Designing an antibody Fv against a Sel1 repeat protein

How does an antibody grip a surface where charged side chains lie among aromatic rings, methionines and exposed backbone? That is the problem posed by this site, formed by helices and loops of a Sel1 repeat family protein from Nitrospinota. Covering nonpolar surface is favorable, but polar groups buried along with it need new partners. All structures and binding effects here, however reasonable they look, are computed rather than measured.

Target sequence: MVILMTIIIFAPAALAEQTQEERLEALCTEGNSTACFKMGERYRVVERDNKTALKFYEKACDAGYMTGCTNGGILLAMKGTPYSKDFKQARKMFDKSCEAGEDPACYNLGTLNYKEGRQKKAIKYYKKACDMGNQGGCAKEKRLKR

Starting Fv: VH: QVQLQESGPGLVKPSETLSLTCTVSGFLDGRSKIHWVRQAPGKGLEWLGVIRYNGSTRYNTPFTSRLTISVDTSKNQFSLKLSSVTAADTAVYYCARAESNALDHWGQGTLVTVSS VL: EIVLTQSPDFQSVTPKEKVTITCRASQSVYKLLHWYQQKPDQSPKLLIKHTSTLVSGIPSRFSGSGSGTDFTLTINSLEAEDAATYYCQQSLRGPLTFGQGTKLEIK

A model of the two together, with the target as the first chain:
């Protein structure tokens, strides 16, 4: 006969059934940049809530996740207009990811500068995107030089 | 949190195919890139190629006819195959992850010797 | 292909001295230039990304500067554990390329 001492352990199983969203949000709060980015993607794609998605992309960007900078910049650029605070913030976010080598961010910096009348800067950023292999940047640079 | 480990045979005969696997633990998203880099004994670092999680690849020019890089996303495993090897392919082979175009996580490397 | 040329190839240094290593690119890589340390029998370790951003956990005696074609890695007060080979690497476009390496030894 086997004598078995049963140790009752509760609560860990109930916590393990928390939603994936709750786990990601906790990790984001702790500074995990990838978790912040995934929360942004969830709100943008699943919840269709760009306002909340932007908050998480900004957290991801501030924590060093450069695709968060690019995606947050896009949302700001879609929301804003030339010379708006949103365009200014979008340019700041794109600048971070462009410096980190994300060619779409360099392309978008070109576009925002062009829309705000800074044609020389627009050409400069389109050329940078082109040098990174972004063919859209190559086409825009060529077009604006003429 | 991301860890990479190369595995495969340490000895390969000339003219055969070198085949390596990079197993990645930790979180990867669809924008992660896995690079392969090798280092011949006493020599510098040589970039071989890169694969994105979606399977798209780029290879260094001298290797385009001999190199195949692939991914099994269900296992988070990345494979390298280099055909028609010679003694010049003897090297330590590394896989490395890039998130911001810098190779911020490297495997320990595996030595592959090409010898009869 | 973007060629990266490091200087010097080899340097023997006394502890506590300042060390500079240069990397020159054959064309502008903007700030997309990274530095790695490789100690004997170890894999490379990223020290500095994007010219001047120190990676978390790397000692503050390491710094980087430059842009365009000319880049510098500086070790302000060399420690014995800094004996290693150092590589620069550009990520502007493929193929990704490394410098030929700079080996630092302790006198």
């Amino acid at each position: 006969m086997v004598i078995l001492m049963t140790i009752i352990i509760f609560a860990p199983a109930a916590l393990a059934e928390q939603t994936q969203e709750e786990r990601l949000e906790a990790l984001c709060t702790e500074g995990n940049s990838t978790a912040c980015f995934k929360m942004g993607e969830r709100y943008r794609v699943v919840e269709r809530d760009n306002k909340t998605a932007l908050k998480f992309y900004e957290k991801a960007c501030d924590a060093g996740y450069m695709t968060g900078c690019t995606n947050g910049g896009i949302l700001l650029a879609m929301k804003g207009t030339p010379y708006s605070k949103d365009f200014k913030q979008a340019r700041k976010m794109f600048d971070k990811s462009c410096e980190a080598g994300e060619d779409p961010a360099c392309y978008n910096l070109g576009t925002l500068n062009y829309k705000e009348g800074r044609q020389k800067k627009a050409i400069k950023y389109y050329k940078k995107a082109c040098d990174m292999g972004n063919q859209g940047g190559c086409a825009k640079e060529k077009r604006l030089k003429r | 949190q991301v860890q990479l480990q190369e595995s495969g045979p340490g000895l390969v005969k000339p003219s055969e195919t070198l085949s390596l696997t990079c197993t990645v633990s930790g979180f990867l998203d669809g924008r992660s890139k896995i690079h392969w880099v090798r280092q011949a004994p006493g020599k510098g670092l040589e970039w071989l190629g890169v694969i994105r999680y979606n399977g798209s690849t780029r290879y260094n020019t001298p290797f385009t006819s001999r190199l195949t890089i692939s991914v099994d996303t269900s296992k988070n495993q990345f494979s390298l195959k280099l055909s028609s090897v010679t003694a010049a392919d003897t090297a330590v082979y590394y896989c490395a992850r890039a998130e911001s175009n810098a190779l911020d996580h490297w495997g320990q490397g595996t030595l592959v010797t090409v010898s009869s | 292909e973007i060629v990266l040329t490091q200087s010097p190839d080899f340097q023997s240094v006394t502890p506590k001295e300042k060390v500079t290593i240069t990397c020159r690119a054959s064309q502008s890589v903007y700030k997309l230039l990274h530095w790695y340390q490789q100690k004997p029998d170890q894999s490379p370790k990223l020290l500095i990304k994007h010219t001047s951003t120190l990676v978390s956990g790397i000692p503050s005696r390491f710094s980087g500067s430059g842009s365009g074609t000319d880049f510098t890695l500086t070790i302000n007060s060399l420690e014995a554990e800094d004996a290693a080979t150092y590589y620069c690497q550009q990520s502007l476009r493929g193929p990704l390329t490394f410098g030929q390496g700079t080996k630092l030894e302790i006198k």

HC and LC mark the binder's heavy and light chains, each numbered sequentially rather than by an antibody scheme. At the start, HC R31 rests against target F37 and T67, HC N101 hydrogen-bonds to the backbone of target A100 and G101, and LC Y30, L92 and R93 gather around target D131. Each mutant is made from and compared with the best design so far, called the current lead.

What does HC F27->Y/R31->N/A98->E do to the starting design? It is predicted to bind better and becomes the current lead. HC F27 only grazes target K38, whereas the tyrosine lies against target L24, T34 and K38. The shorter HC N31 trades the arginine's packing for faint contact with target F37, Y65 and T67, and HC 98 has no lasting contact in either form. HC N101 also gains packing against target G101. The tyrosine's wider reach may explain the gain, but no edit is isolated.

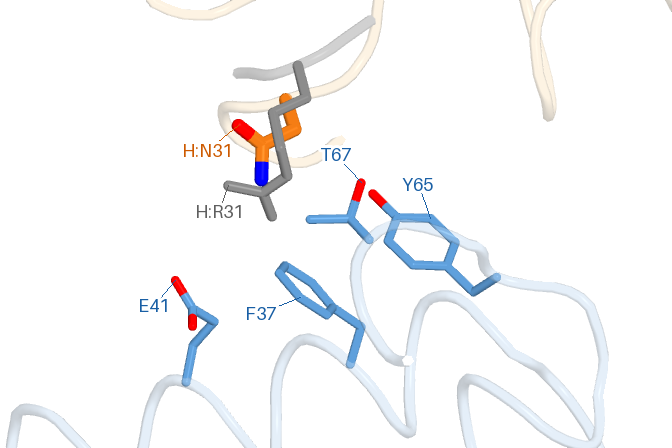
HC R31->N near target F37, E41, Y65 and T67, with the old side chain gray, the new one orange and target residues blue. Here and below, any dashes link polar atoms that lie close in one sampled model; the discussion ignores those that don't recur across predictions.

How does HC D29->M/N101->R with LC L92->R fare? This mutant is far less likely to bind, by the model, and has no reliable placement on the target. In the current lead, HC D29 hydrogen-bonds to target Y65, HC N101 bonds to target backbone, and LC L92 touches target D131 and M132. Longer side chains may fit these spots poorly.

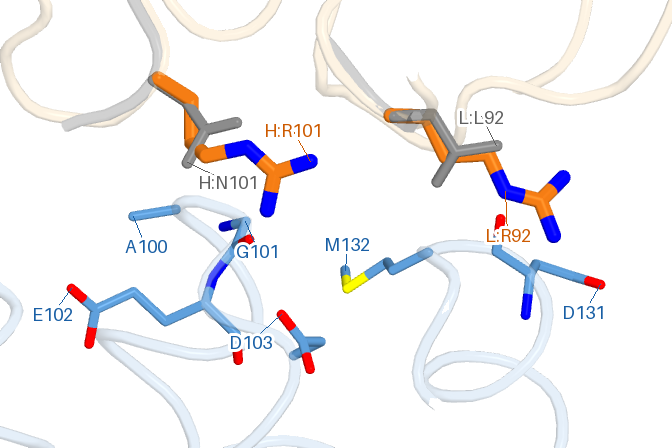
HC N101->R and LC L92->R, laid onto the earlier pose, with target A100, G101, E102, D103, D131 and M132.

What about LC Y30->K alone? It comes out far behind in the prediction. The tyrosine packs against target K128 and D131 and hydrogen-bonds to the latter. Lysine could in principle pair with that aspartate, but no convincing pose emerges, suggesting that in this background it cannot make up for the ring.

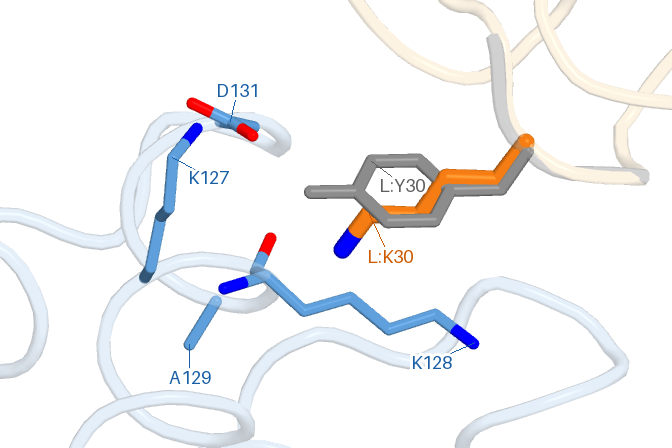
LC Y30->K, laid onto the earlier pose, with target K127, K128, A129 and D131.

What follows from HC S100->A with LC Y30->F/R93->Y? The predicted effect is strongly negative, and the pose is uncertain. Two hydroxyls disappear, from HC S100, which bonds to the backbone of target G64, and from LC Y30, which bonds to target D131. These losses may matter, though LC R93, a partner of the target D131 backbone, changes too.

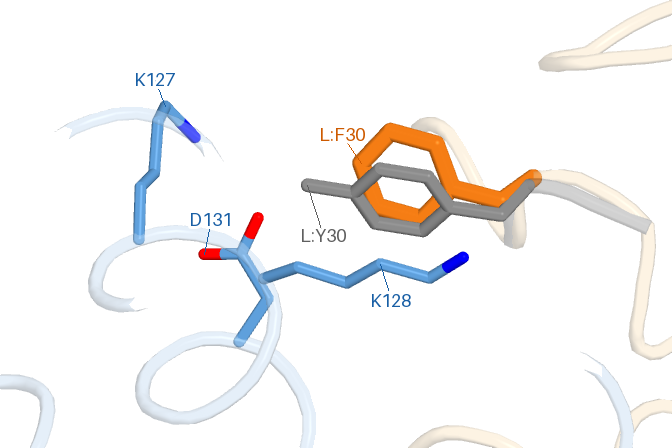
LC Y30->F, laid onto the earlier pose, with target K127, K128 and D131.

And HC S100->L by itself? It is predicted to bind far worse, with no dependable pose. Leucine's side chain cannot hydrogen-bond to target G64, and its bulk may be hard to accommodate with the rest of this Fv unchanged.

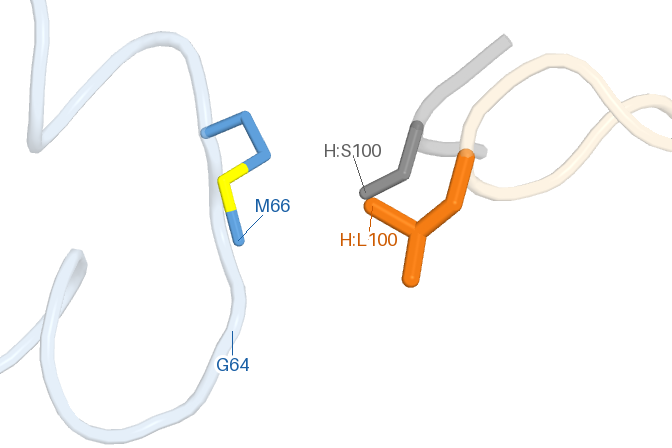
HC S100->L beside target G64 and M66.

Where does HC Y27->F/R52->K/E98->S land? It comes out about level in the prediction, so the current lead stays. Phenylalanine keeps contact with target K38 but gives up target L24 and T34, while HC 52 and 98 have no consistent contact before or after. HC N31 gains a hydrogen bond to target Y65, and HC N101 loses packing against target G101. These changes may offset each other.

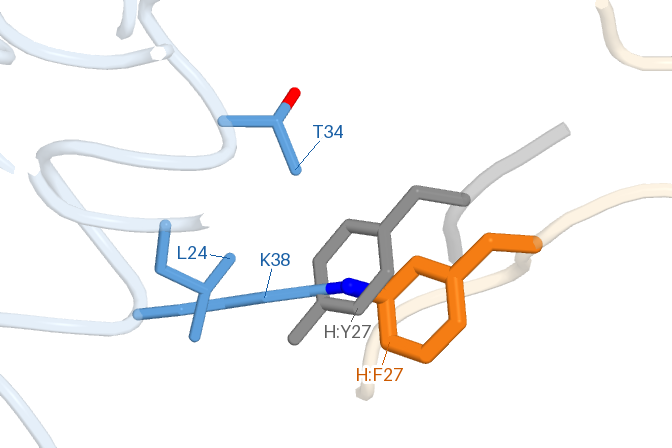
HC Y27->F beside target L24, T34 and K38.

What happens with HC Y27->E/E99->Y/N101->Y? These edits are predicted to destabilize the complex. HC E27 forms a salt bridge with target K38 but leaves target L24 and T34. HC Y99 bonds to target S33 and leans on target Y65, where the glutamate made only slight contact. HC Y101 covers target A100, G101 and E102 without the asparagine's hydrogen bonds to the backbone. The new contacts apparently do not repay those lost.

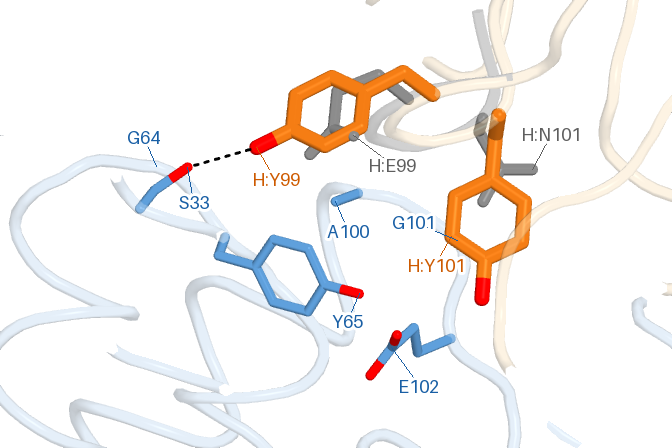
HC N101->Y/E99->Y with target S33, G64, Y65, A100, G101 and E102.

How does HC D29->S/S100->G with LC Y30->G compare? By the model, it is much less likely to bind, and its position is unresolved. The three replaced residues hydrogen-bond to target Y65, G64 and D131, respectively. Besides removing side chains, the two glycines may loosen the loops.

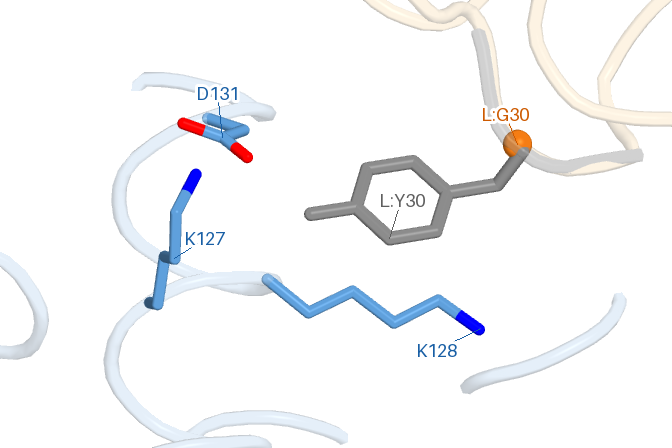
LC Y30->G, laid onto the earlier pose, with target K127, K128 and D131.

What is the effect of HC D29->L with LC H50->V/L92->F? The prediction puts it far behind, without a trustworthy pose. Leucine cannot reproduce the bond from HC D29 to target Y65. The other edits reshape residues that touch target A100, D131 and M132, so any of the three could contribute.

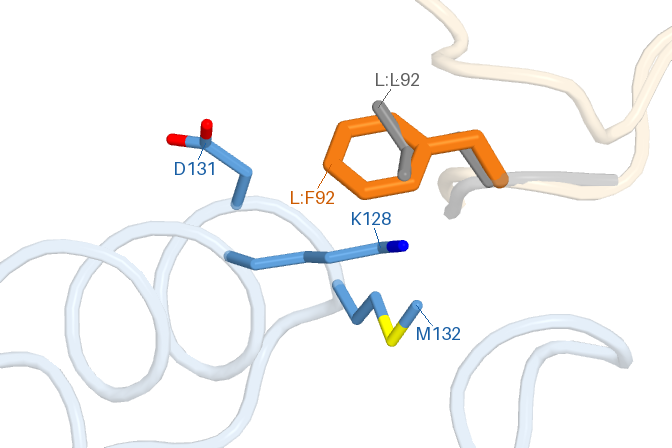
LC L92->F, laid onto the earlier pose, with target K128, D131 and M132.

What comes of HC S100->L with LC Y30->K/P95->L? This mutant comes out ahead in the prediction and becomes the current lead. The pose shifts. HC L100 exchanges the serine's hydrogen bond for packing against target M66, A100, G101 and E102, where methionine and small residues offer a surface suited to leucine. LC K30 replaces the tyrosine's hydrogen bond with a salt bridge to target D131, despite the like charge of target K127 nearby. HC Y27 now reaches target F37, and HC D29 touches and bonds to target T67. Meanwhile LC L32 loses target A100 and G101, and LC H50 loses target A100.

Two of these edits are each strongly negative alone in the prediction, so their value depends on context, plausibly on the shifted pose. LC 95 has no lasting contact as either residue, but removing proline could alter its loop, and its share cannot be separated.

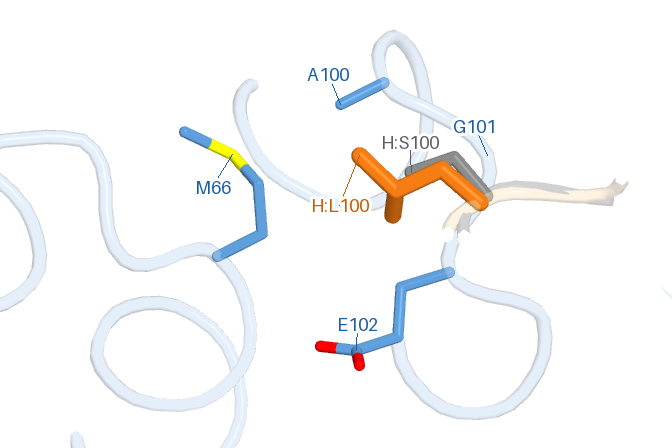
HC S100->L, with the old binder laid onto the new pose, beside target M66, A100, G101 and E102.

What does LC L33->F do? It is predicted to stabilize the complex and is carried into the current lead. Neither residue steadily touches the target, although HC Y27 picks up packing against target T34. The contacts offer no direct explanation, and an adjustment within the Fv is one possibility.

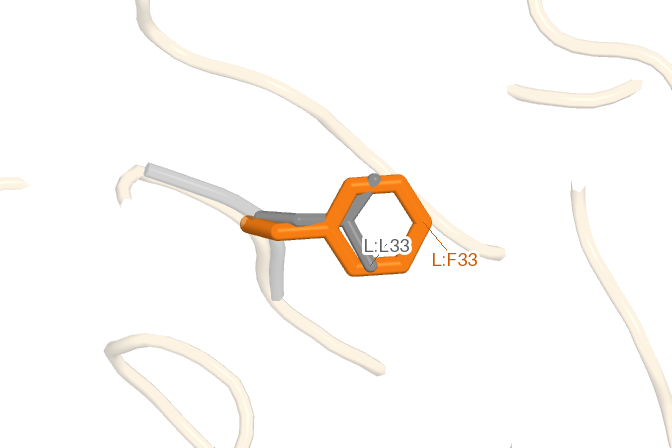
LC L33->F, with no target residue close enough to be drawn.

How about HC R58->S? The mutant is predicted to bind worse. Arginine lies against target Q135, while the short serine makes no regular contact. As this is the only edit, the longer side chain's reach probably contributes.

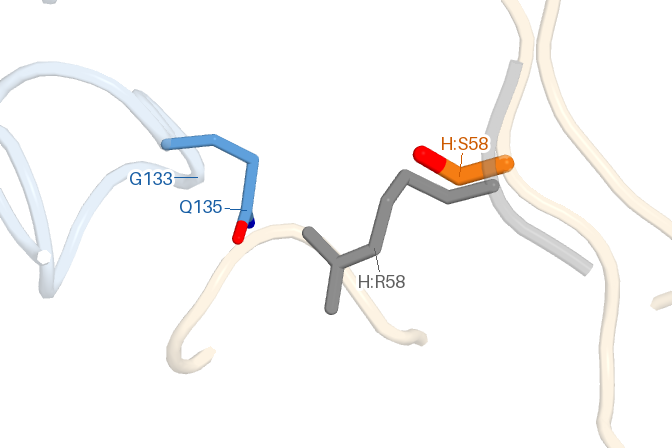
HC R58->S near target G133 and Q135.

Where does HC D29->S/N31->T/N101->H stand? Its predicted effect is sharply negative, and no credible pose is found. In the current lead, HC D29 bonds to target Y65 and T67, HC N31 to target E102, and HC N101 to the backbone of target G101. All three replacements are polar, which suggests that length, shape or charge matters beyond polarity alone.

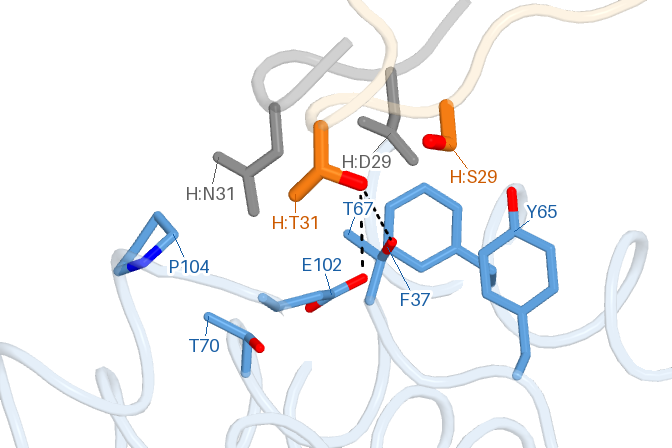
HC N31->T/D29->S with target F37, Y65, T67, T70, E102 and P104.

What results from HC D29->H/N54->D/L100->S? It is less likely to bind, by the model. HC H29 retains target F37 and T67 but loses the bond to target Y65. HC S100 swaps leucine's broad packing for a bond to the backbone of target A100, and HC 54 has no steady contact either way. HC Y27 also loses target T34, HC N31 loses its bond to target E102, and HC E99 approaches that same glutamate. Lost contacts and repulsion could both contribute.

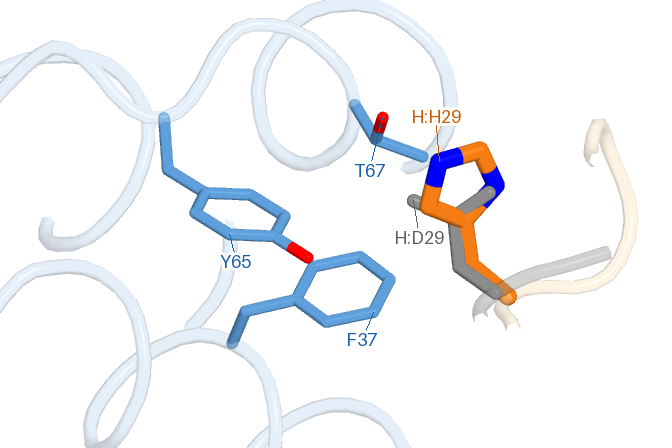
HC D29->H beside target F37, Y65 and T67.

How does HC Y27->Q/K33->L with LC L32->K turn out? It is predicted to bind far worse, and the model cannot place it with any certainty. In the current lead, HC Y27 lies across target T34, F37 and K38, HC K33 forms a salt bridge with target D103, and LC L32 rests against target D131. Glutamine lacks the tyrosine's broad ring, leucine has no charge to pair with an aspartate, and the new lysine adds positive charge near LC K30. Any of these could be costly, but their effects cannot be told apart.

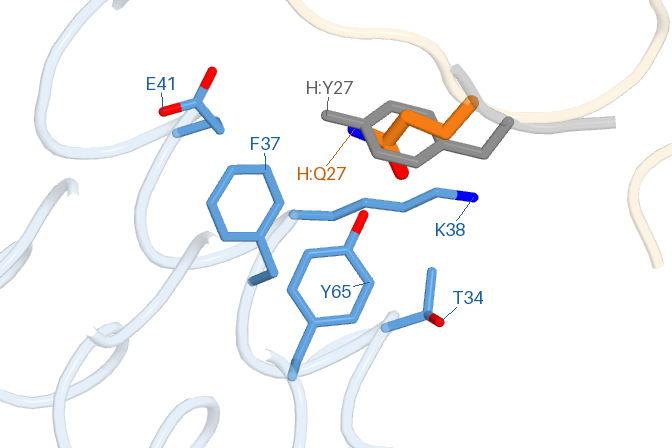
HC Y27->Q, laid onto the earlier pose, with target T34, F37, K38, E41 and Y65.

The best design overall carries HC F27->Y/R31->N/A98->E/S100->L and LC Y30->K/L33->F/P95->L. It is predicted to bind far better than the start, with a confidently modelled interface.

Final Fv: VH: QVQLQESGPGLVKPSETLSLTCTVSGYLDGNSKIHWVRQAPGKGLEWLGVIRYNGSTRYNTPFTSRLTISVDTSKNQFSLKLSSVTAADTAVYYCAREELNALDHWGQGTLVTVSS VL: EIVLTQSPDFQSVTPKEKVTITCRASQSVKKLFHWYQQKPDQSPKLLIKHTSTLVSGIPSRFSGSGSGTDFTLTINSLEAEDAATYYCQQSLRGLLTFGQGTKLEIK

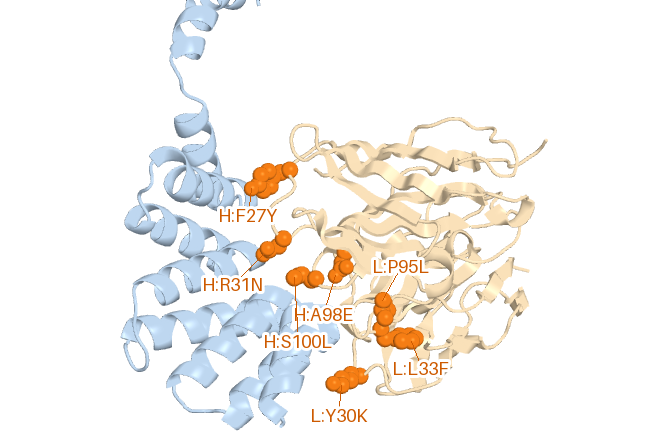
The whole final complex, with the target pale blue, the binder pale orange and side chains that differ from the start as orange spheres.

What, then, does this target want from a binder? The predictions favor an aromatic ring at HC 27 against target T34, F37 and K38, and compact hydrogen-bonding residues: HC D29 for target Y65 and T67, HC N31 for target E102, and HC N101 for the target G101 backbone. In the final model, positive HC K33 and R52 pair with target D103, the long HC R58 reaches target Q135, and LC K30, L32, L92 and R93 surround target D131. Leucine at HC 100 and lysine at LC 30 are favored as a set with LC L95, and phenylalanine at LC 33 appears to help indirectly.

The predictions argue against introducing HC L100 or LC K30 alone, and against shortening HC R58 to serine. Every mutant that removes the ring at HC 27 or replaces HC D29, HC N101 or LC L92 also falls behind, though always alongside other edits.